Replacements in an antibody Fv against a PRC-barrel domain protein

The target is a PRC-barrel domain-containing protein from Candidatus Yanofskybacteria, possibly just one domain of it.

Target sequence: MRLSLSQKWVDKLVNLPETGMGYQIVDVYLESGAIVRKILVINCEELVIHPPWTFFENDIQDICLSPQNKQA

Starting heavy and light chains, each numbered sequentially: VH: EVQLVESGGGLVQPGGSLRLSCAASGFDFDLFYIHWVRQAPGKGLEWVASIVADTGTTSYADSVKGRFTISADTSKNTAYLQMNSLRAEDTAVYYCARKRLKFLAYWGQGTLVTVSS VL: DIQMTQSPSSLSASVGDRVTITCRASQSIRSLLAWYQQKPGKAPKLLIYSASTLQSGVPSRFSGSRSGTDFTLTISSLQPEDFATYYCQQSYSYPLTFGQGTKVEIK

Backbone model:
């Protein structure tokens, strides 16, 4: 399932590095306080969401690149 | 490495049909949009259509809606552009391309379509 | 649809010259603008994305800037391999649209 991001998230993501060839891996912070980790973003504009996760674009409080293990 | 290879171009009469192929490798084909961009001889670039295989989502430029159909075959890592009711103004080199971030960074070599009597 | 108006349509320059190419969007596209270089018989090559960020492997003599809806590609000191056609392209909304191109020729 893909979730289209609003322009404000596209603007944020287009200025962040890719995690791999053509994608970014992000943590999504929801207005509920939940954090959905390690979500794939395609072209800065679509989240690839797998079950059991379900949320709408307007539930998103923030999106950040996921931390990389080798930096820890 | 990301590679895209177009094929299927040729000479066709107005009103005719052709199917172009874009063979892809070096990435997870299902996840990424494949775009077709064309360039008429001596002219600029025009985006034509796009598809992503996992959802089947497509989009088309107004100039080709109803005449061209983009499709994808995941088992062959290949996108297709079925071009029907071809017109002289469809004469162009057709490129397939893929984005990095929001920008078309990976391009094939192009395949020439000539629509002429 | 967003029109991209590119100027000039062509220019002649000598090796070592500073070259400036401009592109204007018909409405705001924020910084979602790319510049491409295309040599005859070849596919376009991405030079600059997000208006001002150099693509990996692109020489530092290329730079991009934005002022509102006006975008500029600059080549600070033209090299023999820079003779090509240059296109701007907006990635803000579909349909994706390109400028008409600027052909840079050797004098």

Every structure and binding outcome here is a computed prediction, and none comes from an assay.

Suppose heavy K99R were present. Would this Fv become a poorer binder? Yes, it is predicted to be poorer. Heavy K99, in CDR-H3, rests against target N43, whereas the arginine version yields no reliable pose. The charge is unchanged, so arginine's broader tip may be the difficulty. The starting design remains the baseline.

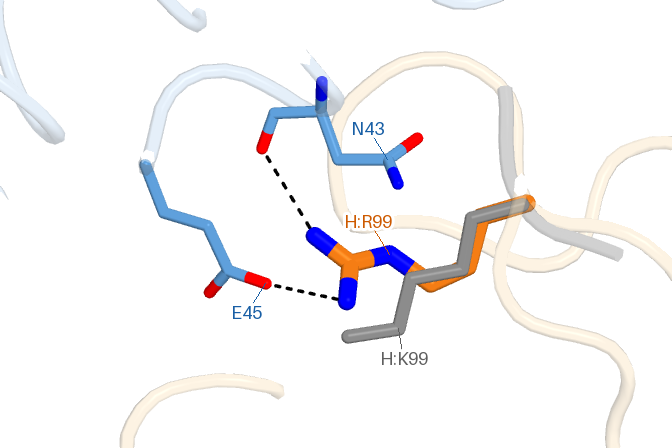
Heavy K99R beside target N43 and E45, with the old side chain gray, the new one orange and target residues blue. The close-ups each come from a single predicted structure, whose polar contacts are dashed; only those that persist from model to model count as bonds in the text.

Is heavy R100N a good or a bad idea for binding? A good idea: predicted affinity rises. This CDR-H3 arginine forms a salt bridge with E18 in a target loop. Asparagine hydrogen-bonds to E18 instead and also to the backbone of target G22, against which it packs. Heavy Y106 gains contact with target M21, while heavy F32, Y33 and K99 each lose some packing. A shorter side chain may sit better against this loop. The candidate becomes the baseline.

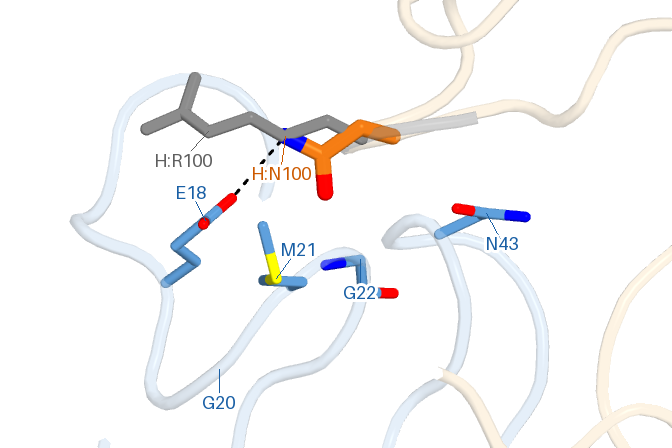
Heavy R100N with target E18, G20, M21, G22 and N43.

Does heavy K102T represent an improvement in binding? Yes, a predicted improvement. The CDR-H3 lysine touches target V10 and forms a salt bridge with target E45. Threonine keeps the V10 contact, packs and hydrogen-bonds with E45, and makes a backbone-to-backbone bond with target N43. Heavy L101 loses its own bond to N43, but heavy Y33 and K99 regain their packing and light R30 reaches target K8. A compact polar residue seems to suit this spot, and the replacement is carried forward.

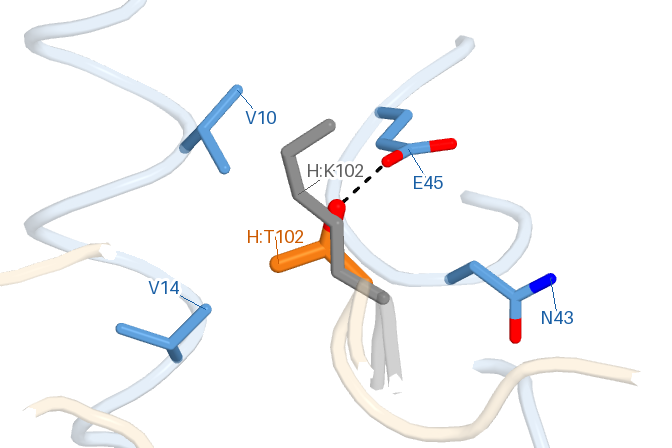
Heavy K102T with target V10, V14, N43 and E45.

Would ordering heavy L101Y give a better binder than the baseline? No, a much worse one in the prediction. The leucine, in the middle of CDR-H3, lies against target E18 and C44. With tyrosine, the complex cannot be placed with confidence. The larger ring may not fit the loop as it currently stands, and the baseline is kept.

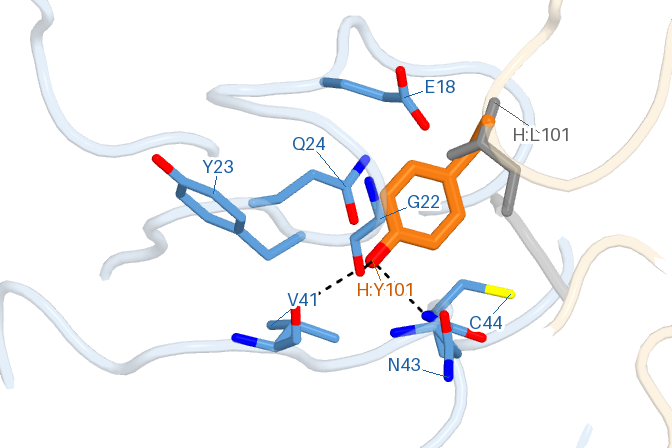
Heavy L101Y with target E18, N43, C44 and nearby residues.

Suppose heavy L101K + heavy T102K + light Q55E were present. Would binding suffer? Yes, severely, by prediction, and no dependable pose emerges. The lysines displace the leucine that meets target E18 and C44 and the threonine that bonds to target N43 and E45. Light Q55, in CDR-L2, has no steady contact to lose. Nearby acidic residues apparently do not guarantee that added positive charge helps, though no one replacement can be blamed. None is kept.

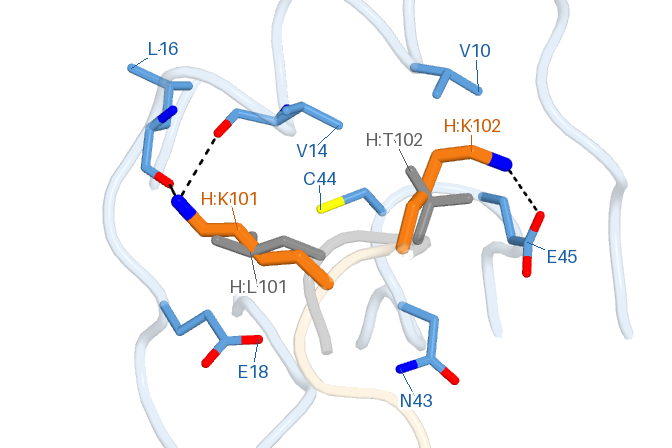
Heavy L101K + heavy T102K with target V10, E18, N43, C44 and E45.

How about heavy K99S + light R30S + light L32I: good idea or bad? Bad; predicted binding drops sharply. In the baseline, heavy K99 touches target N43 and pairs with target E45. In CDR-L1, light R30 lies along Q7, K8 and D11 of the target's helix, and light L32 along Q7, V10 and V14. The candidate has no convincing pose. Two serines give up reach and charge while isoleucine changes the packing shape, and any of these could matter. The baseline stays.

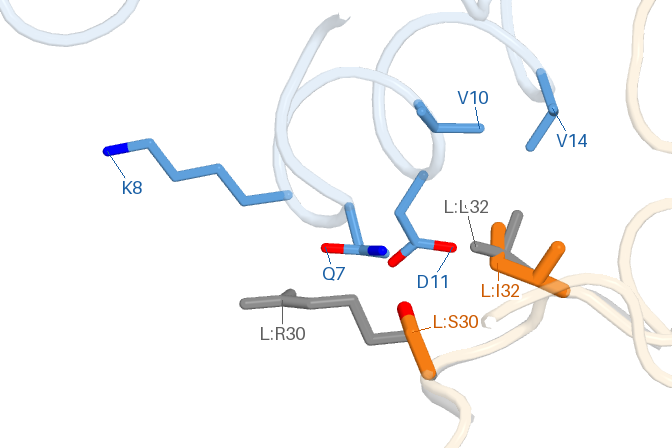
Light L32I + light R30S, laid onto the earlier design's pose, with target Q7, K8, V10, D11 and V14.

Does light Y92H improve binding to the target? No, it is a large predicted regression. This CDR-L3 tyrosine packs against target Q7 and bonds to it through its backbone. Histidine does both as well, so the contacts do not explain the drop. Tyrosine stays.

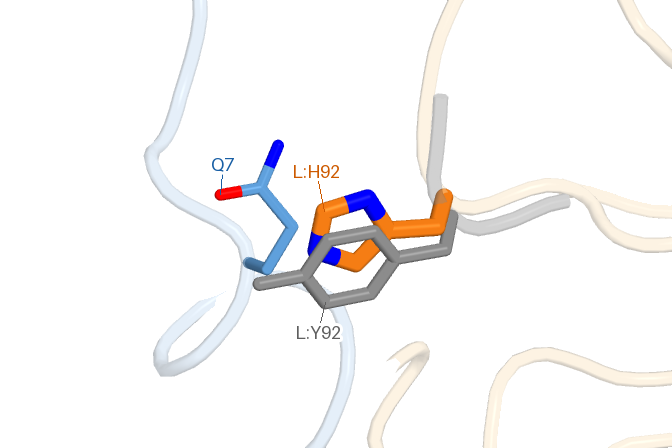
Light Y92H beside target Q7.

Would ordering heavy L31M give a better binder? No, the expected result is a far worse one. Heavy L31, in CDR-H1, hydrogen-bonds through its backbone to target R2. Methionine has the same backbone, yet the modelled pose becomes uncertain. Leucine's branched shape may help position the loop, although that bond alone cannot show it. The replacement is dropped.

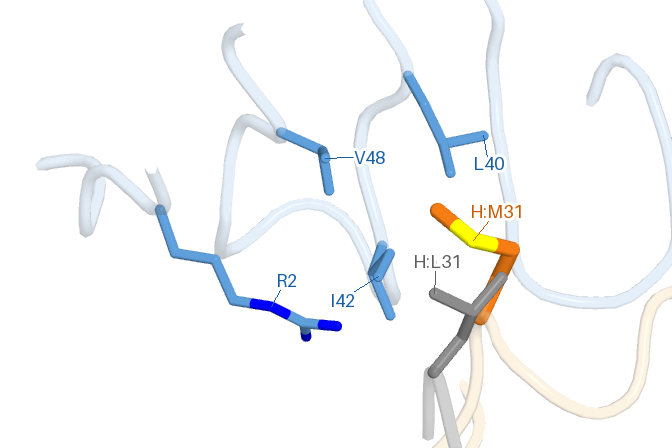
Heavy L31M with target R2, L40, I42 and V48.

Suppose heavy F103Y were present. Would the Fv become a poorer binder? Yes, a much poorer one as computed. This CDR-H3 phenylalanine only grazes target V14, but adding a hydroxyl leaves no trustworthy pose. So faint a contact hardly accounts for that; perhaps the ring supports the loop in surroundings unsuited to a polar group. The baseline is unchanged.

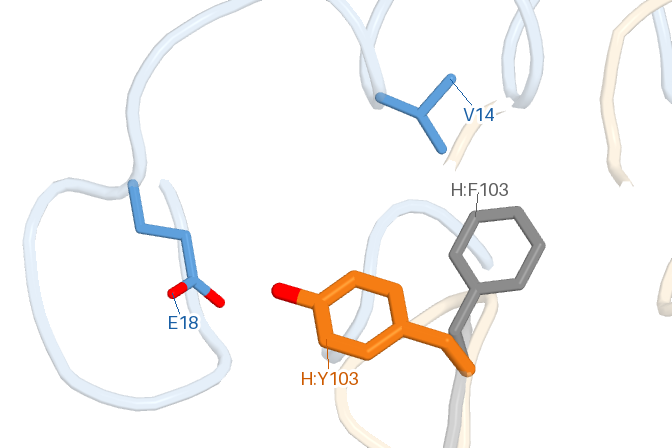
Heavy F103Y, laid onto the earlier design's pose, with target V14 and E18.

Is heavy N100I + heavy L101Y + heavy Y106F a good idea for binding? A very good one: predicted affinity rises greatly. Within CDR-H3, heavy I100 trades asparagine's bonds to target E18 and G22 for nonpolar contact with target M21, which heavy F106 touches as the tyrosine did. Heavy Y101 keeps leucine's packing on target E18 and C44 and extends to V14. Its side chain hydrogen-bonds to the backbone of target L16 and E18, and its own backbone bonds to target E18 and N43.

Elsewhere, heavy L31, F32 and V52 gain contact with target L40, Y23 and R2, respectively. Heavy F32 loses target N43, and heavy T102 loses target V10 and its backbone bond to N43. Since heavy L101Y alone fared badly on the same baseline, one or both companions probably let the ring settle, but their shares cannot be separated. All three enter the new baseline.

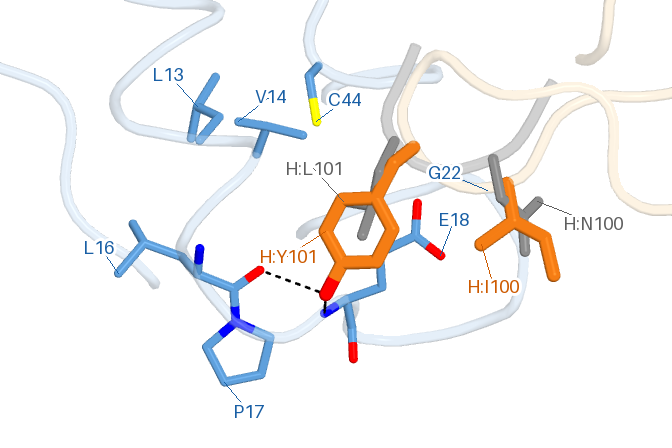
Heavy L101Y + heavy N100I with target V14, L16, E18, G22 and C44.

Does heavy D54V + heavy T102Y + light Y94F represent an improvement? No, the prediction is a steep regression, with no clear binding arrangement. Heavy D54, in CDR-H2, forms a salt bridge with target R2 that valine cannot make. Heavy T102 rests on target E45, where tyrosine would need more room, and light Y94, in CDR-L3, only brushes E45. Lost charge pairing and crowding are both plausible causes. The candidate is set aside.

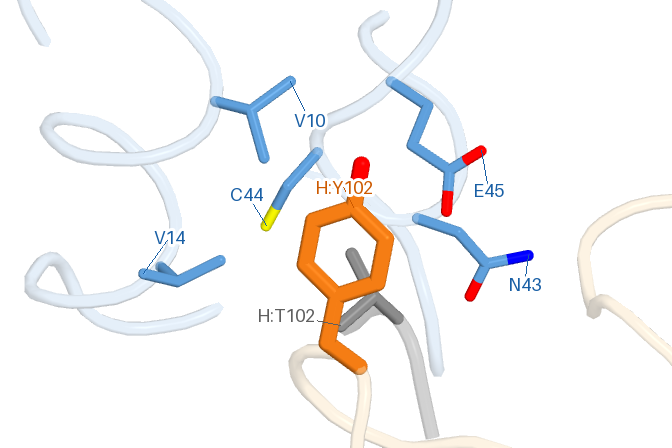
Heavy T102Y with target V10, V14, N43, C44 and E45.

Would ordering heavy T55E give a better binder? No, a roughly equivalent one by prediction. The CDR-H2 threonine leans on target R2. Glutamate keeps that contact, adds target M1 and hydrogen-bonds to the R2 backbone, while heavy V52 loses touch with R2. These changes may offset each other, and the baseline retains threonine.

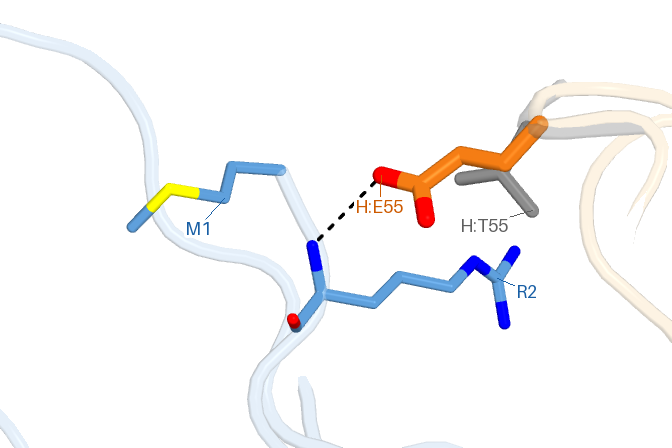
Heavy T55E beside target M1 and R2.

Suppose heavy R98G + heavy Y101W + light Y92L were present. Would binding weaken? Yes, it is predicted to weaken greatly, and the pose is unresolved. Glycine removes the side chain by which heavy R98, at the base of CDR-H3, bonds to the backbone of target M21. Tryptophan is bulkier than heavy Y101 and lacks its hydroxyl, and leucine replaces the light-chain ring against target Q7. The individual costs are unknown, and nothing is carried forward.

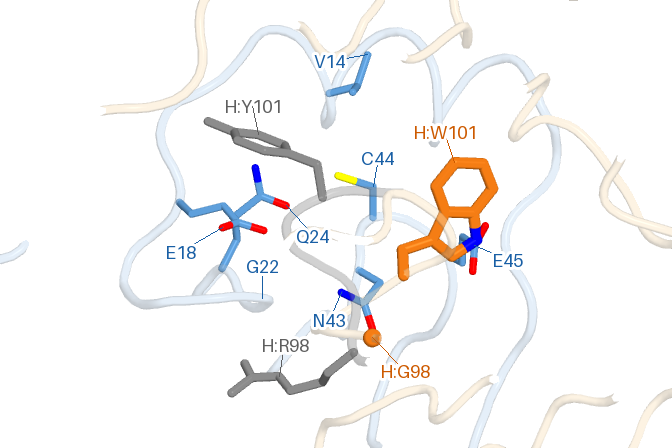
Heavy Y101W + heavy R98G, laid onto the earlier design's pose, with target V14, E18, G22, N43 and C44.

Good idea or bad idea: heavy F106L? Bad; computed binding falls a long way. Heavy F106 packs against target M21, and with leucine no firm pose is found. Both tyrosine and phenylalanine have made this contact, which suggests that the methionine prefers a flat aromatic face to a smaller aliphatic group. Phenylalanine stays.

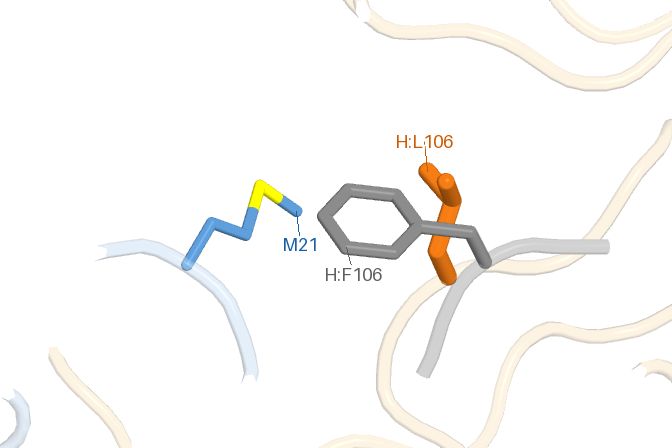
Heavy F106L beside target M21.

Does heavy F32L make for better binding? No, modelled binding is much worse. This CDR-H1 ring lies across target G22, Y23 and I42, whereas the leucine candidate has no well-defined placement. Leucine is hydrophobic too, but probably cannot span the same patch. The baseline holds.

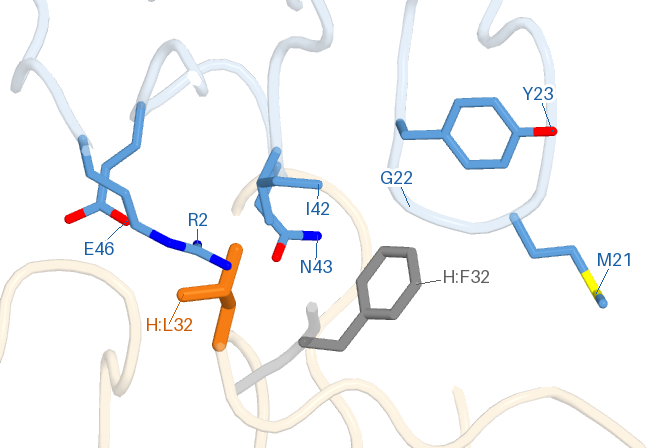
Heavy F32L, laid onto the earlier design's pose, with target G22, Y23, I42 and nearby residues.

Would ordering heavy Y101V give a better binder? No, a far poorer one is predicted, without a credible pose. The tyrosine reaches target V14, E18 and C44 and bonds to the backbone of target L16 and E18. Valine is short and has no hydroxyl, so it likely gives up much of that packing along with the side-chain bonds. Tyrosine is retained.

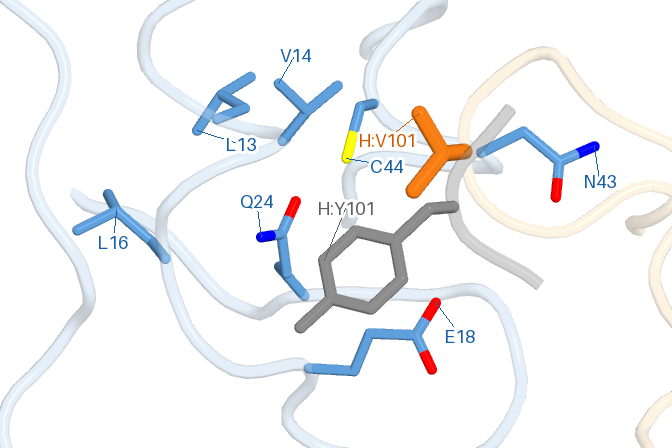
Heavy Y101V with target V14, L16, E18, N43 and C44.

Suppose light Y92H were present in the current baseline. Would it become a poorer binder? No, it is predicted to be about as good as before. Either ring packs against target Q7. The same replacement was very costly earlier, so the remodelled CDR-H3 may have made this contact less critical. With no gain, the baseline keeps tyrosine.

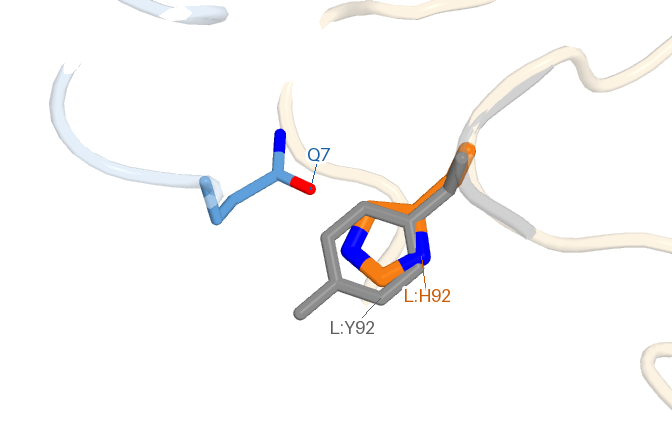
Light Y92H next to target Q7.

The best design overall differs from the start by heavy R100I + heavy L101Y + heavy K102T + heavy Y106F, all in CDR-H3. It is predicted to bind far better than the starting Fv, with a confidently modelled interface.

Final heavy and light chains: VH: EVQLVESGGGLVQPGGSLRLSCAASGFDFDLFYIHWVRQAPGKGLEWVASIVADTGTTSYADSVKGRFTISADTSKNTAYLQMNSLRAEDTAVYYCARKIYTFLAFWGQGTLVTVSS VL: DIQMTQSPSSLSASVGDRVTITCRASQSIRSLLAWYQQKPGKAPKLLIYSASTLQSGVPSRFSGSRSGTDFTLTISSLQPEDFATYYCQQSYSYPLTFGQGTKVEIK

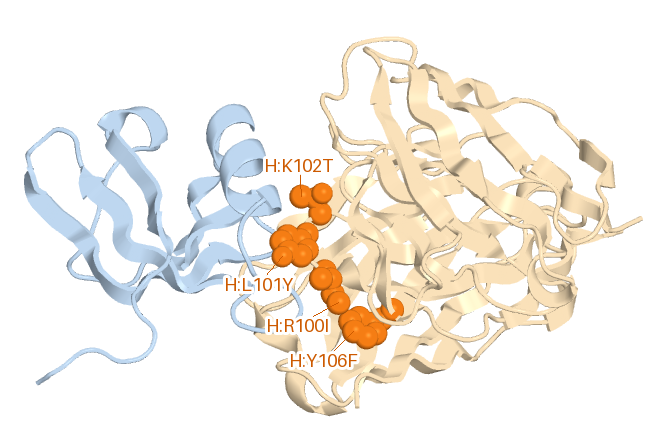
The whole final complex, with the target pale blue, the binder pale orange and side chains that differ from the start as orange spheres.

What does this target want from a binder? The predictions favor a CDR-H3 shaped to the target loops around E18, M21 and N43. Heavy 101 is best served by a tyrosine that packs and bonds to the target's backbone, provided it comes with the heavy I100 and F106 pairing. Those two cover target M21, and heavy R98 bonds to its backbone. Near target N43 and E45, the favored residues are lysine at heavy 99 and a small polar threonine at heavy 102.

Around that core, the predictions favor phenylalanine at heavy 32 over target G22, Y23 and I42, and leucine at heavy 31 beside target L40. Heavy D54 pairs with target R2, and heavy Y33 bonds to target E46. On the target's helix, light R30 pairs with D11, heavy F103 and light L32 meet V14, and a ring at light 92 meets Q7. Heavy 55 tolerates glutamate, and light 92 tolerates histidine in the final setting only.

The predictions argue against shrinking the rings at heavy 32, 101 and 106, and against trusting mild-looking replacements such as heavy K99R, L31M and F103Y. They also discourage choosing CDR-H3 residues for charge alone, since heavy 100 and 102 both did better after giving up a salt bridge.